The starting design is an 89-residue minibinder that sits against a flavin oxidoreductase from the Terrabacteria group, mainly through its second helix and the loop and strand that follow.

Target sequence: MDEAALDVRELRNCFGRFATGVTVVTCAHEQGKHGFTANSFTSVSLDPPLVLVSVDRRTRALPFLKDNHFTINMLKEEQRSVAMHFAGKPETNPPFEWEGTRVKNSLAYIECEPWAEYDGGDHVLIVGKVKKFDYHDGVPLGFYSGNFSKVEPL

Starting design: GAEERVLAFLELLEEKGVDIDEFVALLHIKFGSNIFDYYEGPGAEESSNLEEGEKYLKREDLKANIEFLSLFSEEELEEELEDYLEDQQ

Predicted starting complex, target first:
């Protein structure tokens, strides 16, 4: 029972070649609000209207995503500090304001109810059904090869 | 063990003037393994006596950094540091 060993380091580098936007996933429950930065967003379906985020099983917010409405907040390029705040570099003066459970002034938001969850190995695929959304003019915050990147039209 | 290896790595980051929180936050995003969870709520306020402007639990501290960085080998951490330093110029 011998399988070819994958070079996980090279695989992570390979994944990094796929440029993404940056999101902050937020949710609220009876006792408080949670948020974490993620770049694993994808759209799934328009009918029903579904989206997906791949979430590490160790993410402390994970149990709350399964039982509560949650919001995907897409960040603008000027919101790098917001992405960092929710990724482990929080600031005494948070670089954002709440708007309900949304990050105010995001490029777009998608409010979801929990729809389904699937096994993704060391991650859980969280599928949300879109309940409300909006979007605005602006330039997205990009992430490429392990760092934030500008996104420019060709 | 793993804790000693990570502590040595953290000392290396300090010696090179690297912002440890920034380095860790970028790794969280890069590997899709952001286990950090920013929380605001009654428990945070009661347990810490936080100042008005401090709304997050300040205990994503040495222990949390050690737990996360322990997921990487020494070689992987050195490579990520090298990549980080190149991006800083």

All structures and binding changes come from a predictive model's assessment of each interface, and none is measured.

On helix 2, binder Ala25 rests against target Met84 and Ala87, and binder Ile29 reaches target Phe143 and Phe148. In the loop, binder Asn34 hydrogen-bonds to the target backbone, and binder Phe36 lies against target Phe86 and Pro90. Binder Tyr38 and Glu40 then pair, backbone to backbone, with target Gly35 and Lys33. Around this core, binder Asp19, Glu22 and Glu79 form salt bridges with target Lys89, Arg80 and Arg9, respectively.

The D19R+E22Q+F31W mutant is flagged for lower predicted affinity than the starting design. It removes the acids that pair with target Lys89 and Arg80 and enlarges the ring beside target Arg12. Poorer charge matching is a plausible cause, but the mutant cannot be placed reliably on the target, and no single mutation can be blamed. The starting design is retained.

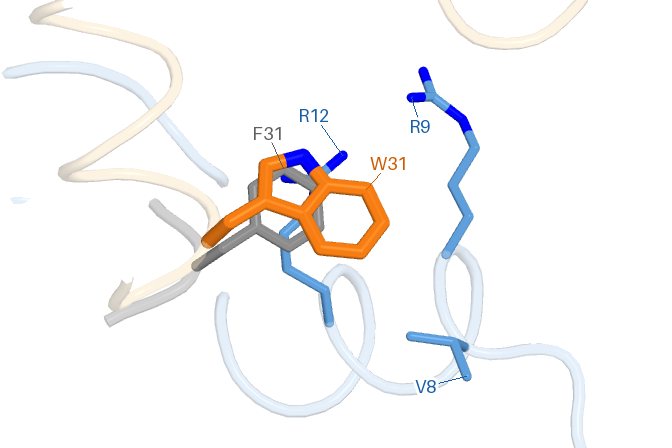
F31W is shown near target Val8, Arg9 and Arg12, with the old side chain gray, the new one orange and the target residues blue. Throughout, dashed lines are the polar contacts of just the one model drawn; a bond that most other predictions lack is treated as absent in the text.

Benchmarked against the starting design, E75K ranks about equally for predicted binding. Neither glutamate nor lysine at this helix 4 position keeps a consistent contact with the target, which probably explains why the charge reversal is tolerated. The mutation is not kept.

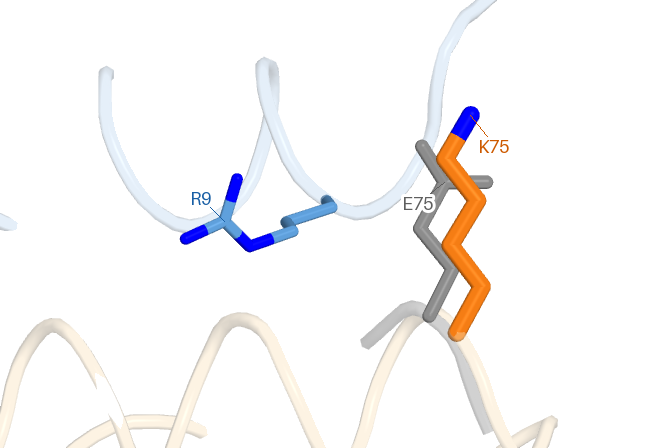
E75K is shown with target Arg9.

L71D is a probable improvement in predicted binding. The original leucine on helix 3 lies against target Arg58, whereas the aspartate forms a salt bridge with it. A carboxylate can complement the arginine's charge as a hydrocarbon cannot, which likely accounts for the gain. This mutant becomes the best design so far.

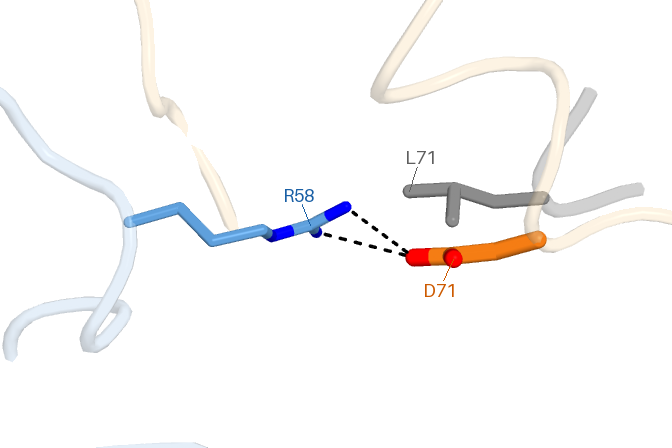
L71D is shown with target Arg58.

D61V sends modelled binding sharply up relative to the best design so far. The aspartate, also on helix 3, only grazes target Pro90, while valine settles against it, and binder Leu57 gains contacts with target Pro90 and Thr92. A compact nonpolar side chain appears to suit the proline ring, and it avoids the cost of stripping water from a charge. D61V is carried forward with L71D.

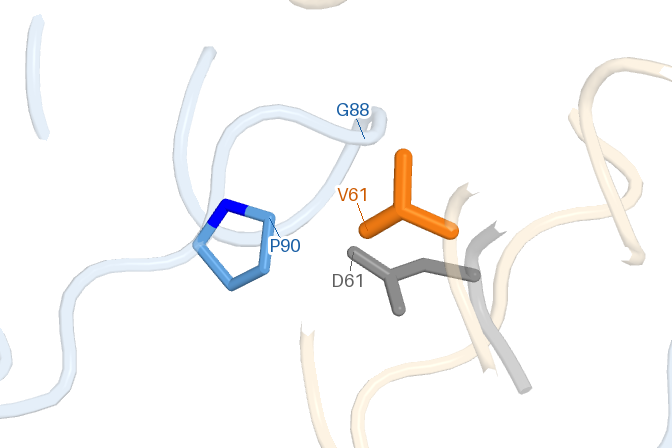
D61V is shown with target Gly88 and Pro90.

With G41P introduced, predicted affinity holds about steady. This position, in the loop after the binder's strand, only skims target Gln31 and Gly32 as either glycine or proline. Binder Tyr39 gains a hydrogen bond to the backbone of target Gln31, but binder Asp37 loses a salt bridge with target Arg60, and such changes may offset one another. The mutant is set aside.

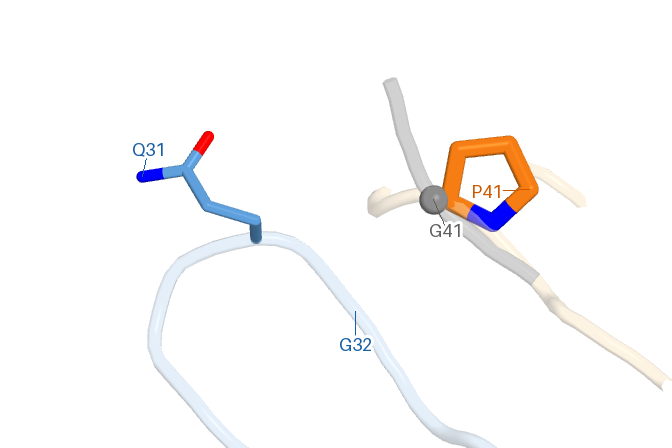
G41P is shown with target Gln31 and Gly32.

A25W is expected to lower affinity greatly. The alanine on helix 2 fits against target Met84, Ala87 and Gly88. Tryptophan keeps the first two and reaches target Phe148, but binder Glu22 loses its contact with target Met84 and its salt bridges with target Arg80 and Lys89. The bulky ring probably prevents the helix from seating closely, and the mutation is dropped.

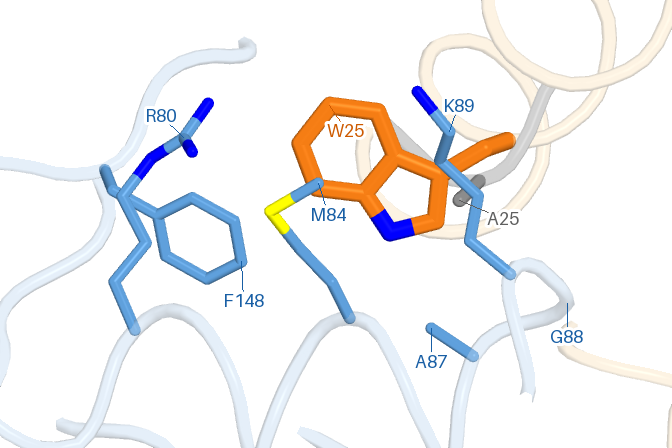
A25W is shown with target Arg80, Met84, Ala87, Gly88, Lys89 and Phe148.

The F72D mutant registers a large fall in predicted affinity. The phenylalanine, in the loop after helix 3, leans on target Arg12, while the aspartate finds no lasting partner. Distant contacts also disappear, including that of binder Leu57 with target Pro90, so the ring may support the binder's shape or orientation. An acid evidently does not suit every position near an arginine, and binder Phe72 stays.

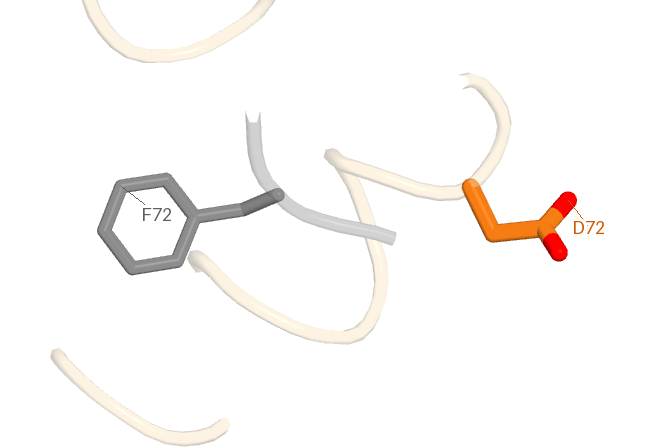
F72D is shown with the old binder laid onto the new pose, and no target residue is close enough to be drawn.

Compared with the best design so far, A25E+S33Q+E67D ranks far lower for predicted binding. Beforehand, binder Ala25 sits against target Met84, Ala87 and Gly88, binder Ser33 brushes target Asp56 and His123, and binder Glu67 contacts target Arg58. The mutant yields no trustworthy arrangement from which to read new contacts. Crowding at binder position 25 would agree with the tryptophan result, but that mutation is not isolated here. None of the three is kept.

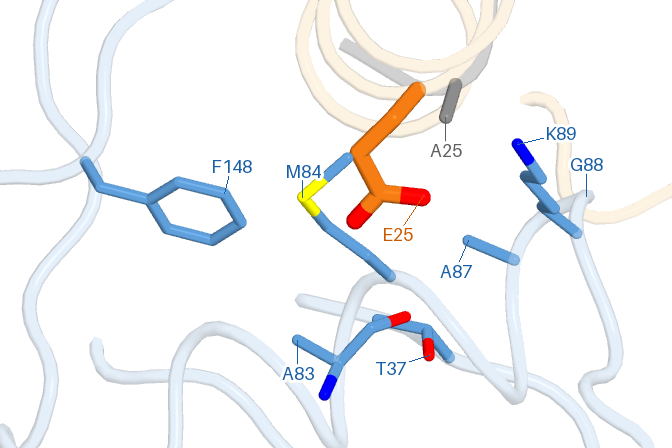
A25E is shown with target residues including Met84, Ala87, Gly88 and Phe148.

K30D+G41Q+V61N is a probable impairment of predicted binding, and a large one. At binder position 30, aspartate stays against target Phe143 but trades contact with target Gly146 for a salt bridge with target Arg12. Binder Gln41 remains as peripheral as the glycine. Binder Asn61 still meets target Pro90 and adds a hydrogen bond to the backbone of target Gly88. Restoring polarity beside the proline may be costly, as may the lost contact between binder Leu26 and target Met84, but the effects cannot be separated. The mutant is discarded.

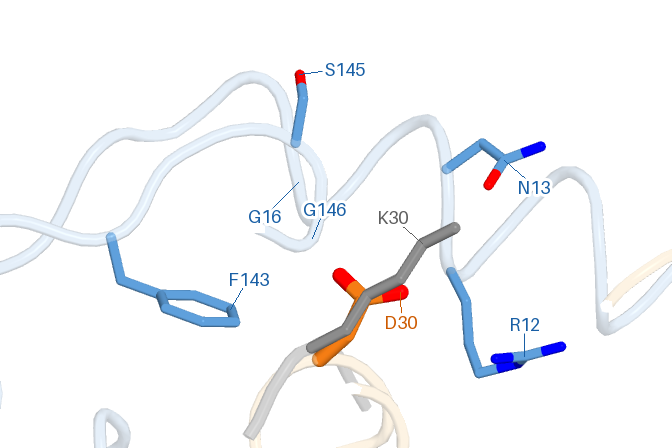
K30D is shown with target residues including Arg12, Phe143 and Gly146.

V61F takes modelled binding far below that of the best design so far. Phenylalanine lies against target Gly88 instead of Pro90, and binder Glu22 and Glu80 lose their respective salt bridges with target Lys89 and Arg9. Nonpolar character alone therefore seems insufficient here, with the ring probably too large to sit where valine does. Valine is retained.

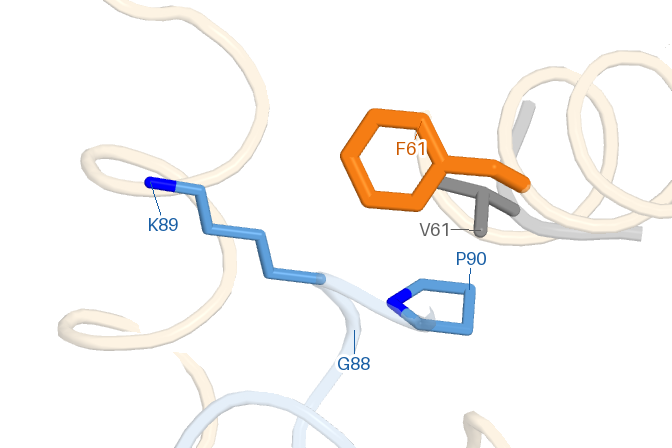
V61F is shown with target Gly88, Lys89 and Pro90.

With D83E in place, computed affinity is essentially unchanged. Both acids form a salt bridge from helix 4 to target Arg9, whose flexible side chain can presumably accommodate the extra length. The mutation is not adopted.

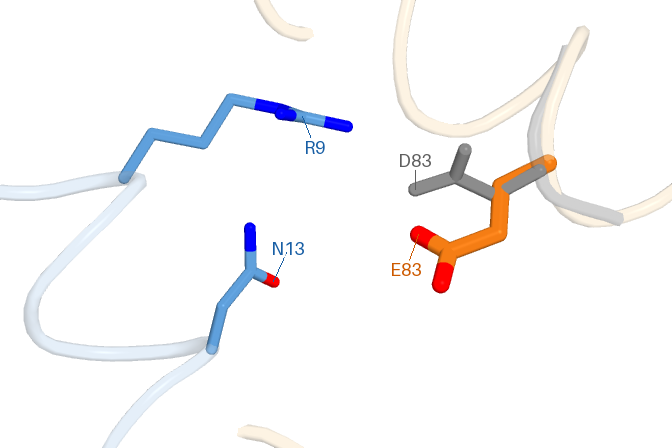
D83E is shown with target Arg9 and Asn13.

I35K+G53Y+E54K is expected to leave affinity roughly intact. In the binder's central loop, Lys35 keeps the isoleucine's contact with target Arg58 and adds a salt bridge to target Asp56, although repulsion from the arginine may cancel that benefit. On helix 3, binder Tyr53 meets target Thr92 more fully than glycine does, and binder Lys54 touches it as glutamate does. The best design so far is unchanged.

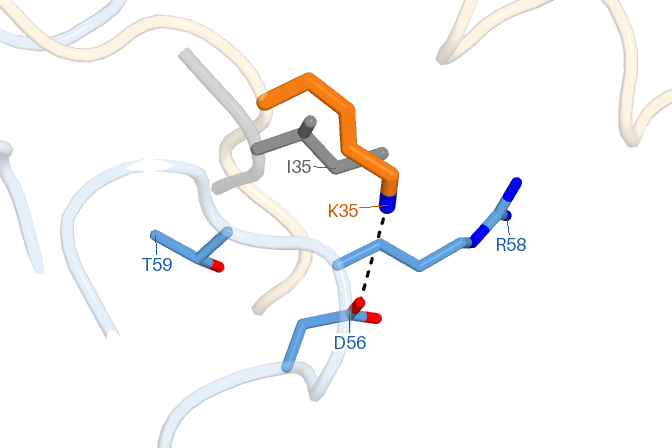
I35K is shown with target Asp56, Arg58 and Thr59.

The E22F+G32Q+D37T mutant reads as flat in predicted affinity. Binder Phe22 gives up the salt bridges with target Arg80 and Lys89 but lies against target Met84 and Lys89. Binder Gln32 preserves a backbone hydrogen bond to target His123 and reaches target Ser40. Binder Thr37 loses the salt bridge with target Arg60 while staying against target His34 and Ala61. New packing may compensate for lost charge pairs, and the mutations are not carried forward.

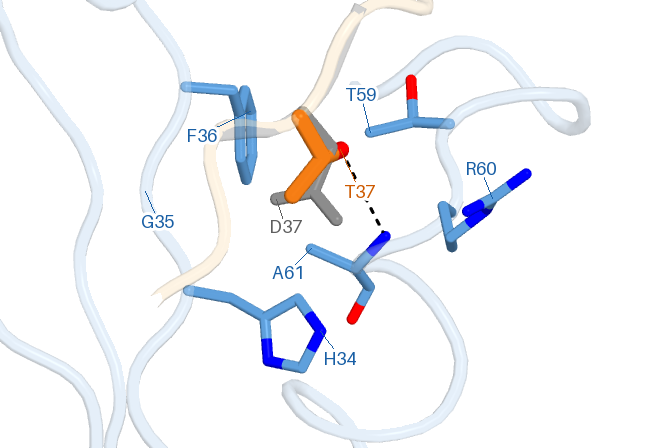
D37T is shown with target residues including His34, Gly35, Arg60 and Ala61.

Set against the best design so far, F31T+G41P+G53F ranks higher for predicted binding. Binder Thr31 touches target Arg12 as the phenylalanine does. Binder Pro41 only skims target Gln31 and Gly32, and binder Phe53 only skims target Thr92, like the glycines they replace. Binder Asp37 and Tyr39 gain hydrogen bonds to the target backbone while other contacts lapse, so the contacts offer no clear explanation. G41P is neutral alone, which suggests a role for one of the other mutations or for the combination. All three are carried forward.

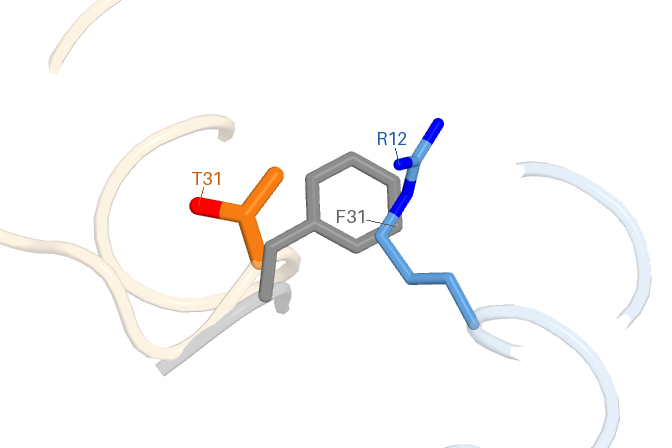
F31T is shown with target Arg12.

Y38Q is predicted to be a severe impairment to binding. Glutamine preserves the strand's backbone hydrogen bond with target Gly35 and the contacts with target His85 and Phe86, but lacks the tyrosine's contact with target Pro90. The broad aromatic ring probably covers this surface better than a flexible polar amide can. Tyrosine is retained.

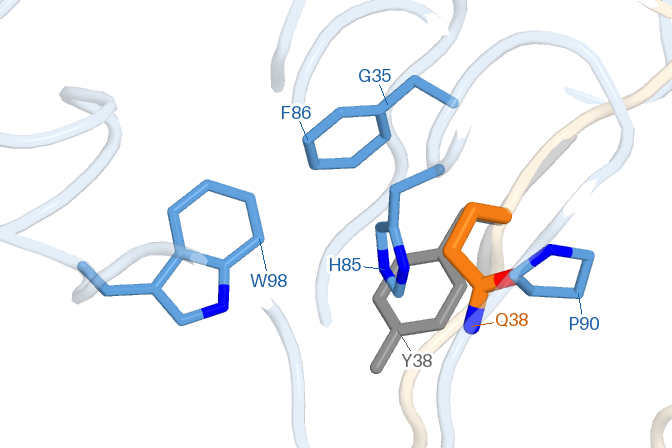
Y38Q is shown with target Gly35, His85, Phe86, Pro90 and Trp98.

The best design overall carries F31T+G41P+G53F+D61V+L71D. It ranks far above the start for predicted binding, and its interface is modelled with confidence.

Final design: GAEERVLAFLELLEEKGVDIDEFVALLHIKTGSNIFDYYEPPGAEESSNLEEFEKYLKREVLKANIEFLSDFSEEELEEELEDYLEDQQ

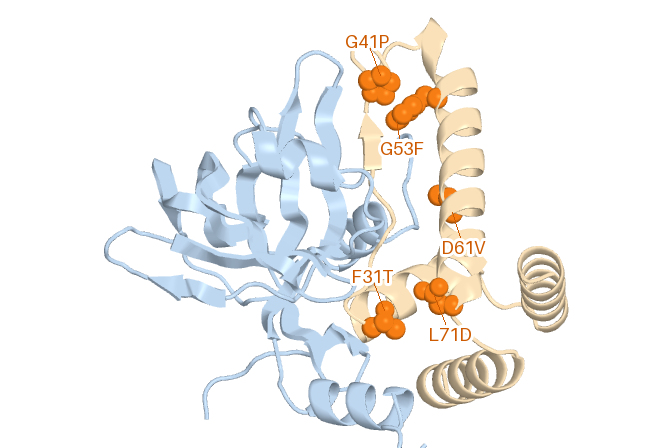
The whole final complex is shown with the target pale blue, the binder pale orange and the side chains that differ from the start as orange spheres.

Against this target, the predictions favor a closely fitted core built on the binder's helix 2, central loop and paired strand. They prefer a small residue at binder position 25 against target Met84 and Ala87, an aromatic ring at 38 against target His85, Phe86 and Pro90, and a compact nonpolar residue at 61 against that same proline. They also favor keeping binder Phe72. Binder Ile29, Asn34 and Phe36 sit in the core of both the starting and final designs, although no mutant tests them.

Around the core, the predictions favor an acid at binder position 71 facing target Arg58, and accept either acid at binder position 83 facing target Arg9. They argue against bulk at binder position 25, a large ring or an acid at 61, glutamine at 38 and aspartate at 72.